The target is SecB from Bacillaceae, a protein-export chaperone. The binder is a 63-residue miniprotein.

Target sequence: MAESKELIDLPDPDDSISYKEFVSNIEIDSVNIRKLNMESVVAPNEIANLMKDGDRIEIDLEHEFKLEKRLEENNSFFALGIVQVAARVKNNVLFLIEVELVIEYDTSLSKQVIPDEIYNDFVQNNVPVNLWPYAREAIQSGTTRMGYPPLTIRPYRVLM

Starting binder: RRRQRYYLYVFPDEDDVDDDGRRRIRWIYIALDDDDDDYDVTVYEKLENSRNFTLLDARRVRR

In silico complex, binder last:
């Protein structure tokens, strides 16, 4: 059974939309913070007096981007970005930041069937680029407000 | 999930004081990315009991 039933169900190549065409017909409607949580467990001035030579704070940044929902009747869709920062010394938490961002896109491509693969590629390759500046600002301002030097995170890199 | 990693070093120096006797404390970020051989170094200085950080240096270093 080398031939798949999915070949019959696939859009005709002449009718299918390319990724580039999809992206060209997308506009950002809004970006909103759904959740911003920050906690300073140990005050920075206490850290400066308590750390020994050679100690270092380890800061891990994790992120996830996913399709949140599709509102085809409104020609729109939503994506979610979650960025989490945790700072630790020897497994003791010093501070935490979590930001959840929701981005709404409007599309001019009404009544077209958009393959799931295009949405998946968009969430992997475009959504992070669109959301990263907001996460960067939240982390920079959050660290500053907690009394740490501003942490400016590195740019998001799209893997090809 | 993809990760970025940072290290933050804090160097309080009892002998490095300003004209008012306040210690200068250096805070140094090292930024690493799994996909990049280079790393970023950002150096801040804060006077003891001050709220303000002064950026002293920001550079990229090739590994």
């Amino acid at each position: 059974m080398a031939e798949s039933k999915e070949l019959i169900d696939l859009p005709d190549p002449d009718d299918s939309i390319s990724y580039k065409e999809f992206v060209s017909n997308i506009e950002i409607d809004s970006v909103n913070i759904r959740k911003l949580n920050m906690e300073s467990v140990v005050a920075p001035n206490e850290i400066a007096n308590l750390m020994k030579d050679g100690d270092r704070i380890e800061i891990d940044l994790e992120h996830e981007f996913k399709l949140e929902k599709r509102l085809e009747e409104n020609n729109s869709f939503f994506a979610l970005g979650i960025v989490q920062v945790a700072a630790r010394v020897k497994n003791n938490v010093l501070f935490l930041i979590e930001v959840e961002l929701v981005i709404e896109y409007d599309t001019s491509l009404s009544k077209q069937v958009i393959p799931d693969e295009i949405y998946n590629d968009f969430v992997q390759n475009n959504v992070p680029v669109n959301l990263w500046p907001y996460a960067r600002e939240a982390i920079q301002s959050g660290t500053t407000r907690m009394g740490y030097p501003p942490l400016t995170i590195r740019p998001y890199r799209v893997l090809m | 999930r993809r990760r970025q990693r940072y290290y933050l070093y804090v160097f309080p120096d009892e002998d490095d004081v300003d004209d008012d006797g306040r210690r200068r404390i250096r805070w140094i970020y090292i930024a690493l990315d799994d996909d990049d051989d280079d790393y970023d170094v950002t150096v801040y200085e804060k006077l003891e009991n001050s709220r303000n950080f002064t950026l002293l240096d920001a550079r990229r270093v090739r590994r």

The site comprises an exposed strand edge (I57 to H63), a neighbouring loop (G147 to R157) and a helical patch around P44 and A48. The binder's first strand pairs with that edge, while its second and third strands lie against the loop.

All structures and outcomes come from computation, and none has been confirmed by experiment. Each variant is compared with the parent, the best design up to that point. Names such as R154 denote target residues, and binder residues are given by position.

## Variant 1

The mutations are V to I at position 10, which grazes A48 and I57, and A to W at position 31, which packs on R154. The variant is predicted to perform like the parent, which is retained. The isoleucine reaches I47 and the tryptophan still lies on R154, but positions 4 and 36 lose polar contacts with that arginine. Gains and losses may cancel.

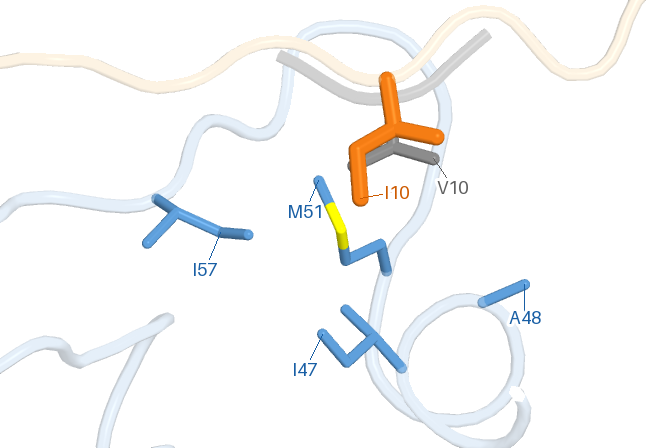
V to I at position 10 near I47, A48 and I57, with the old side chain gray, the new one orange and target residues blue. Here and below, any dashes link polar atoms that lie close in one sampled model; the text counts only contacts that most of the models share.

## Variant 2

This variant combines Q to E at position 4, V to P at 10, W to V at 27 and F to Y at 53. The glutamine touches L61 and the R154 backbone, and the valine grazes A48 and I57. Both aromatics cover Y148 and P149, and the tryptophan also reaches P44.

With these mutations, the target is expected to find the binder a far looser partner, so the parent stays. Position 4 loses its R154 bond, 10 meets M51, 27 keeps only P149, and 53 adds P150. The lost tryptophan surface and a proline within the pairing strand are plausible causes, though neither is tested alone.

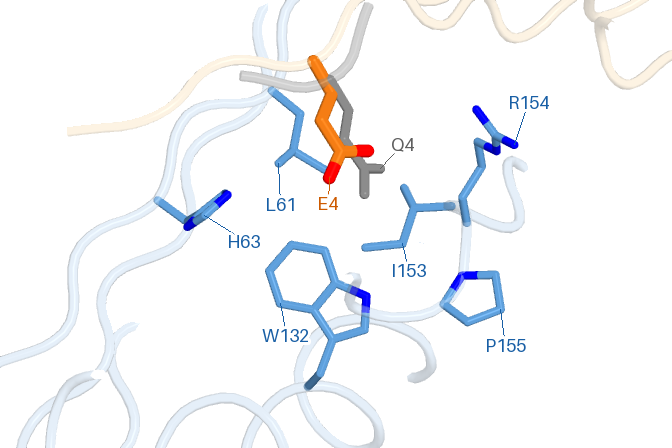
Q to E at position 4, with L61, W132 and R154.

## Variant 3

D to R at position 20, a loop residue with no lasting target contact, accompanies F to Y at 53, which packs on Y148 and P149. The predicted consequence is strengthened binding, and this variant becomes the parent. The tyrosine keeps the packing and adds a hydrogen bond to the G147 backbone, while the arginine stays clear of the target. The hydroxyl offers a likely explanation, but the charge reversal could also contribute.

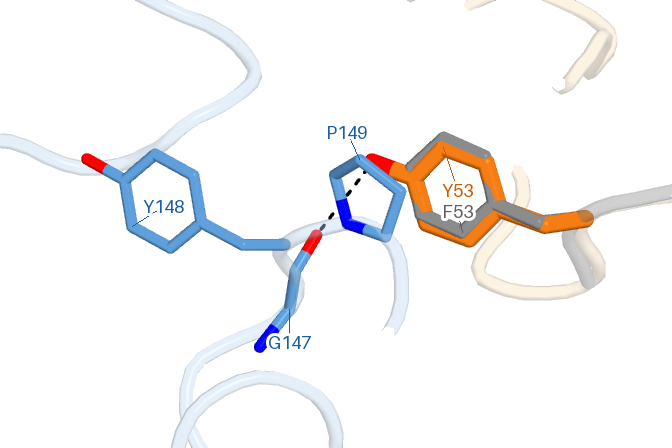
F to Y at position 53, with G147, Y148 and P149.

## Variant 4

The mutations are R to A at position 3, which packs on E62, and D to Q at 34, which brushes R157. The modelled binder matches the parent, and neither mutation is kept. The alanine only skims L61 and the glutamine makes no steady contact, suggesting that both original side chains are dispensable.

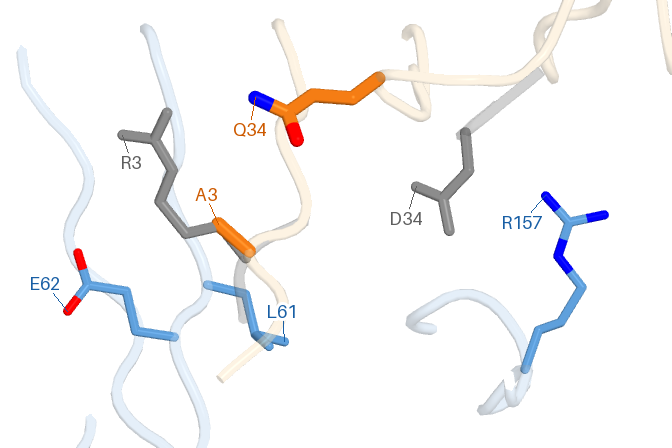
R to A at position 3 and D to Q at 34, with L61, E62 and R157.

## Variant 5

I to P at position 25, a second-strand residue resting on A48, is paired with E to I at 48, a loop residue that grazes N49. The target is predicted to find this a much weaker partner, and the parent stands. No reliable pose emerges, so contacts cannot explain the loss. Proline lacks a backbone NH and may disrupt the binder's sheet.

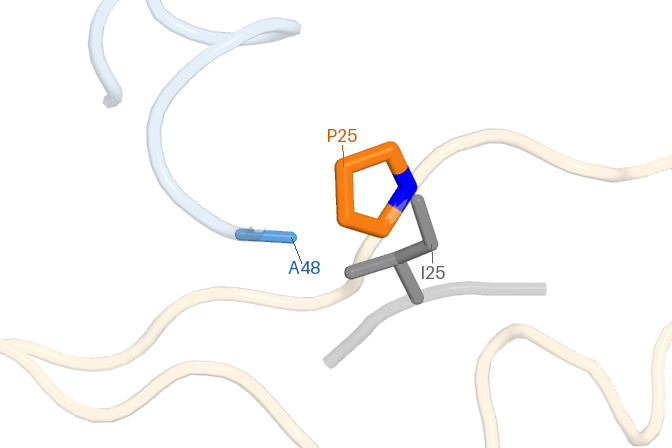
I to P at position 25, with target A48.

## Variant 6

The mutations are Q to E at position 4, L to P at 32, D to T at 38 and N to G at 49. The glutamine pairs with the L61 backbone and packs on L61 and W132. Position 32 brushes R154, 49 brushes N45, and 38 has no steady contact.

The computed result is stronger binding, and all four are carried forward. The glutamate holds L61 but leaves W132, and the other three contact the target much as before. These contacts do not explain the gain, although proline and glycine may favor the loop shapes needed for binding.

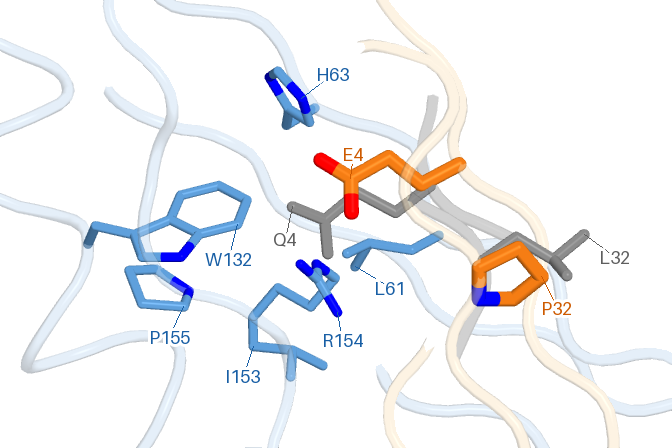
Q to E at position 4 and L to P at 32, with L61, W132 and R154.

## Variant 7

L to Y at position 8 alters a residue that pairs with the I57 backbone and packs on I57 and I59. Y to F at 44 alters a ring lying on P149 and P150. In the prediction, the binder falls far short of the parent, which is kept.

The phenylalanine retains both proline contacts. The new tyrosine hydrogen-bonds to the P149 backbone, while position 29 loses that same bond and its I59 contact, and 27 loses P44. The larger ring probably crowds its neighbours, though the lost hydroxyl at 44 may also matter.

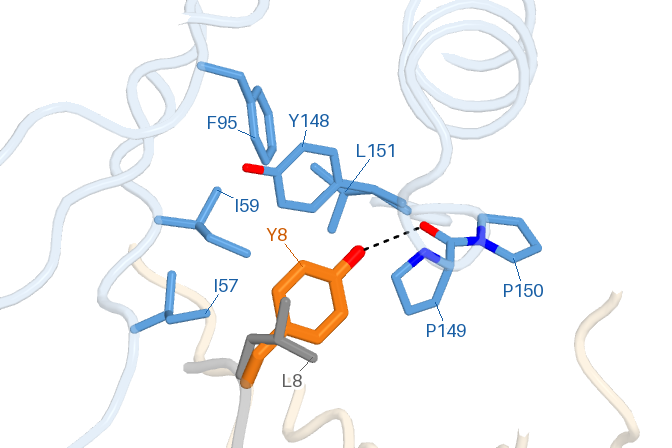
L to Y at position 8, with I57, I59 and P149.

## Variant 8

Y to V at position 39 and R to P at 62 change residues in the third and fourth strands that make no sustained target contact. The target is expected to find an equivalent partner, and the parent is unchanged. Neither replacement engages the target, which probably explains the tolerance.

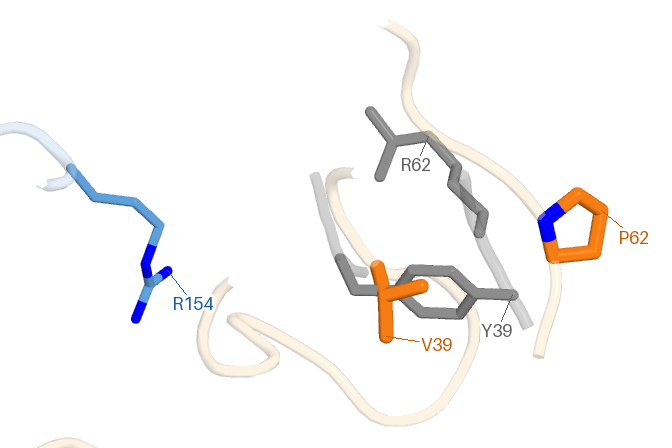
Y to V at position 39 and R to P at 62, with R154.

## Variant 9

The mutations are Y to W at position 9, A to W at 31, R to Y at 51 and Y to L at 53. Position 9 packs on and hydrogen-bonds to R56, 31 rests on R154, and 51 skims T144, R145 and G147. Position 53 bonds to G147 and covers G147 to P149.

The predicted consequence is greatly weakened binding, and the variant is dropped. Position 9 loses its hydrogen bond, 31 adds L151, 51 grazes only T144, and 53 touches only P149 and P150. Since tryptophan at 31 is tolerated in variant 1, the losses at 9 and 53 are likelier causes.

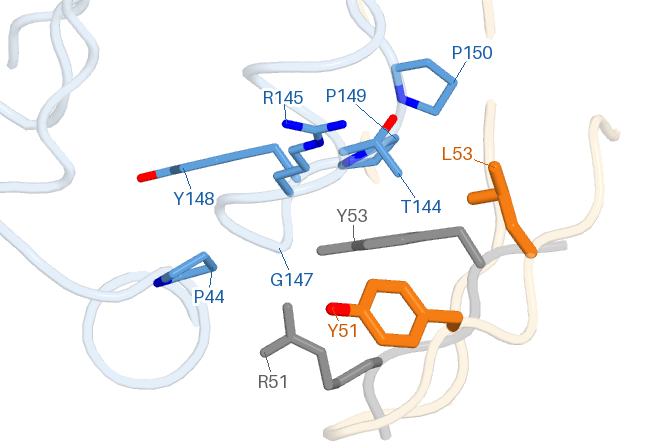
Y to L at position 53 and R to Y at 51, with T144, G147, Y148 and P149.

## Variant 10

R to G at position 1 replaces a side chain that forms salt bridges with E62 and E64 and a hydrogen bond with Q84. A to G at 31 replaces a methyl group resting on R154. The variant is predicted to outperform the parent and takes its place.

Position 1 now just brushes H63, and 31 has no steady contact. However, the proline at 32 packs on R154, and the aspartate at 36 forms a salt bridge with it. Glycine at 31 may let this loop settle around the arginine, although the two mutations are not separated.

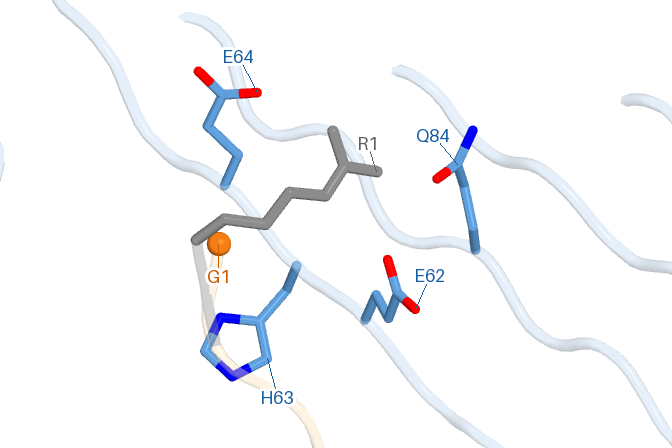
R to G at position 1, with E62, H63, E64 and Q84.

## Variant 11

Y to E at position 7, which packs on R56 and E58, comes with Y to F at 29, which covers I59 and P149 to L151 and bonds to the P149 backbone. The target should find this a similar partner, by prediction, so the parent remains. The glutamate forms a salt bridge with R56, perhaps offsetting the hydrogen bond that position 9 loses there. The phenylalanine loses the P149 bond but keeps the packing.

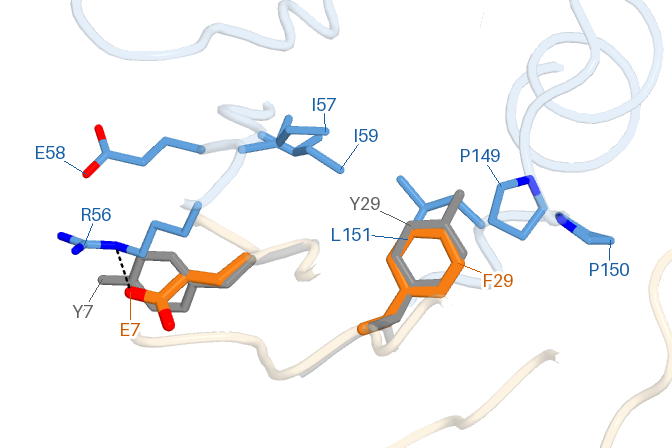
Y to E at position 7 and Y to F at 29, with R56, E58, I59 and P149.

## Variant 12

The mutations are E to I at position 4, which pairs with the L61 backbone, and T to W at 38, which hydrogen-bonds to R154. The modelled effect is preserved binding, and neither is adopted. The isoleucine adds packing on L61, H63 and W132, while the tryptophan holds R154 only through its backbone. The extra packing either matters little or is offset by the lost side-chain bond.

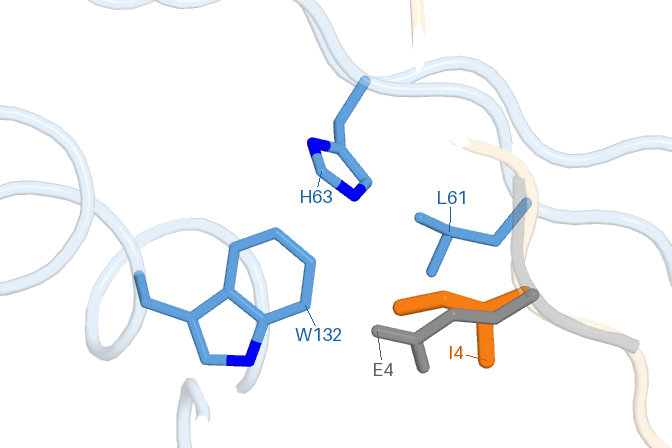
E to I at position 4, with L61, H63 and W132.

## Variant 13

R to S at position 2, which pairs with H63 and hydrogen-bonds to Y156, is combined with Y to F at 29, the ring that bonds to P149. The binder is computed to perform on a par with the parent, which stays. The serine keeps H63 but loses Y156, and the phenylalanine again keeps its packing. Strand pairing and ring contact appear to matter more than either side-chain hydrogen bond.

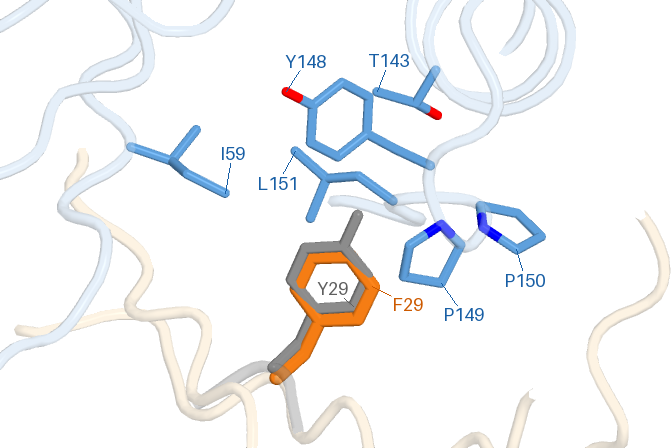
Y to F at position 29, with I59, P149, P150 and L151.

## Variant 14

This variant carries R to D at position 2, E to K at 4, R to Y at 23 and D to E at 40. Positions 2 and 4 pair with H63 and L61, 23 hydrogen-bonds to N49, and 40 forms a salt bridge with R154.

The target is predicted to find it a far looser partner, and it is set aside. The pose is too uncertain to assign contacts. The charge reversals may place aspartate near acidic E62 and E64 and lysine near R154, but no single mutation can be blamed.

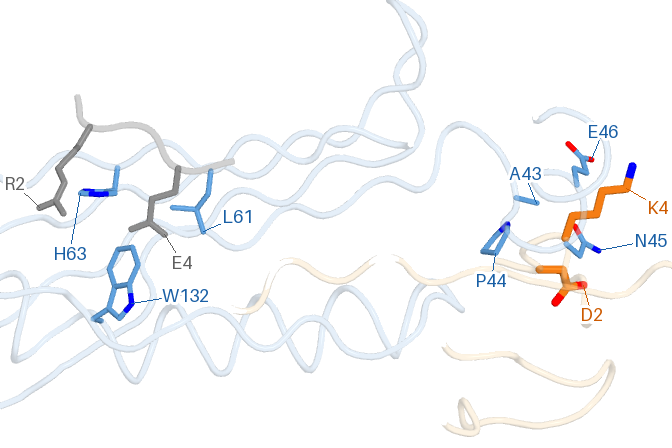
R to D at position 2 and E to K at 4, laid onto the parent's pose, with L61, H63 and W132.

## Variant 15

Y to A at position 6 changes a residue that pairs with I59, packs on L151 and I153, and bonds to the R154 backbone. Y to K at 39 changes one that brushes R154. The expected consequence is weakened binding, so the parent is retained. The alanine keeps only the strand pairing, the lysine makes no steady contact, and positions 36 and 38 release R154. Losing the ring that links the strand edge to the target loop is the likelier cause.

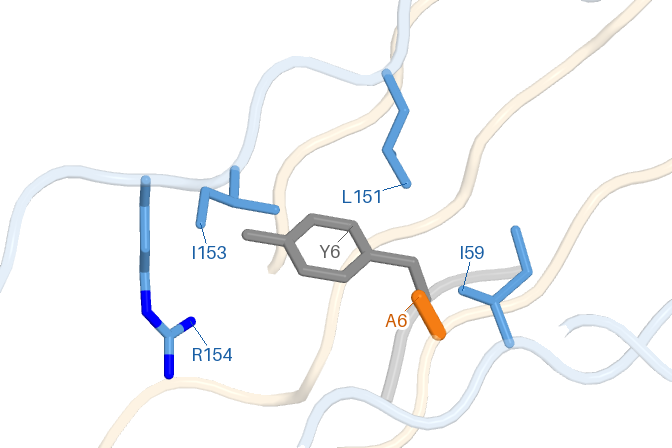
Y to A at position 6, with I59, L151, I153 and R154.

## Variant 16

The mutations are E to D at position 4, which pairs with L61, and L to K at 8, which pairs with and packs on I57. The variant is predicted to underperform the parent by a wide margin and is not kept. No dependable pose is found, leaving the cause uncertain. Lysine would bring a charge into a hydrophobic spot, and aspartate is a poor strand former.

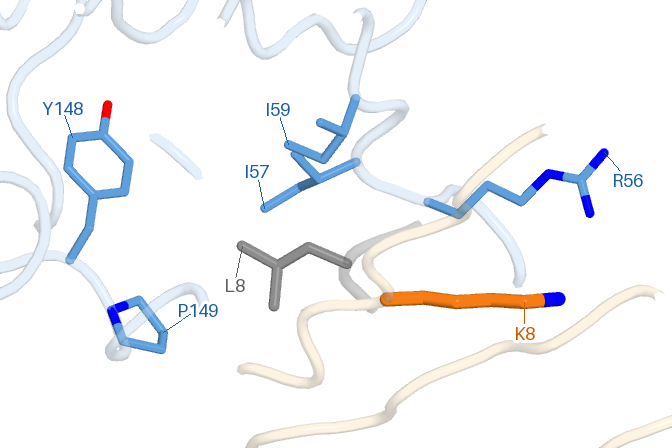
L to K at position 8, with I57, I59 and P149.

## The best design

Variant 10 is the best overall and combines the mutations of variants 3, 6 and 10. It is predicted to bind far better than the starting design, with a confidently modelled interface.

Final binder: GRRERYYLYVFPDEDDVDDRGRRRIRWIYIGPDDDDDTYDVTVYEKLEGSRNYTLLDARRVRR

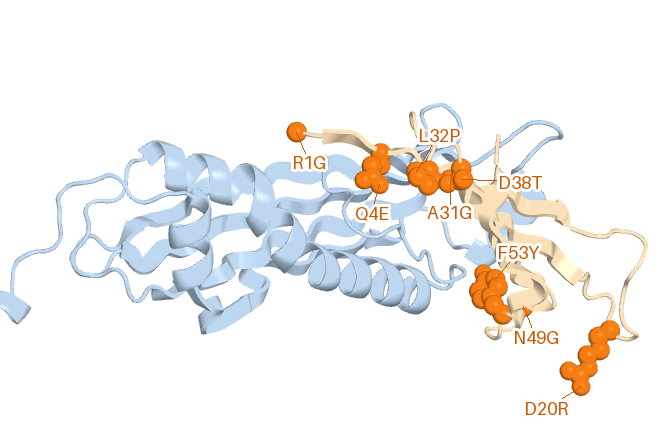
The final complex, with the target pale blue, the binder pale orange and side chains that differ from the start as orange spheres.

The predictions favor an unbroken first strand, with binder positions 2, 4, 6 and 8 pairing with H63, L61, I59 and I57. Position 6 suits an aromatic ring that reaches L151 and I153, and position 8 a medium-sized aliphatic side chain such as leucine. Position 4 accepts glutamine, glutamate or isoleucine.

Aromatics at 27, 29, 44 and 53 cover the target's Y148 to L151. Tyrosine and phenylalanine both serve at 29, while the best design has tyrosine at 53, bonded to G147, and at 9, bonded to R56. Around R154, the favored arrangement is glycine and proline at 31 and 32, threonine at 38, and aspartates at 36 and 40. The long, charged side chains at 1, 2 and 3 appear dispensable.

The predictions disfavor proline at strand positions 10 and 25, bulk or charge at 8, smaller side chains at 6, 27 and 53, and charge reversals at 2 and 4. Each of these appears only alongside other mutations, so its individual effect remains an inference.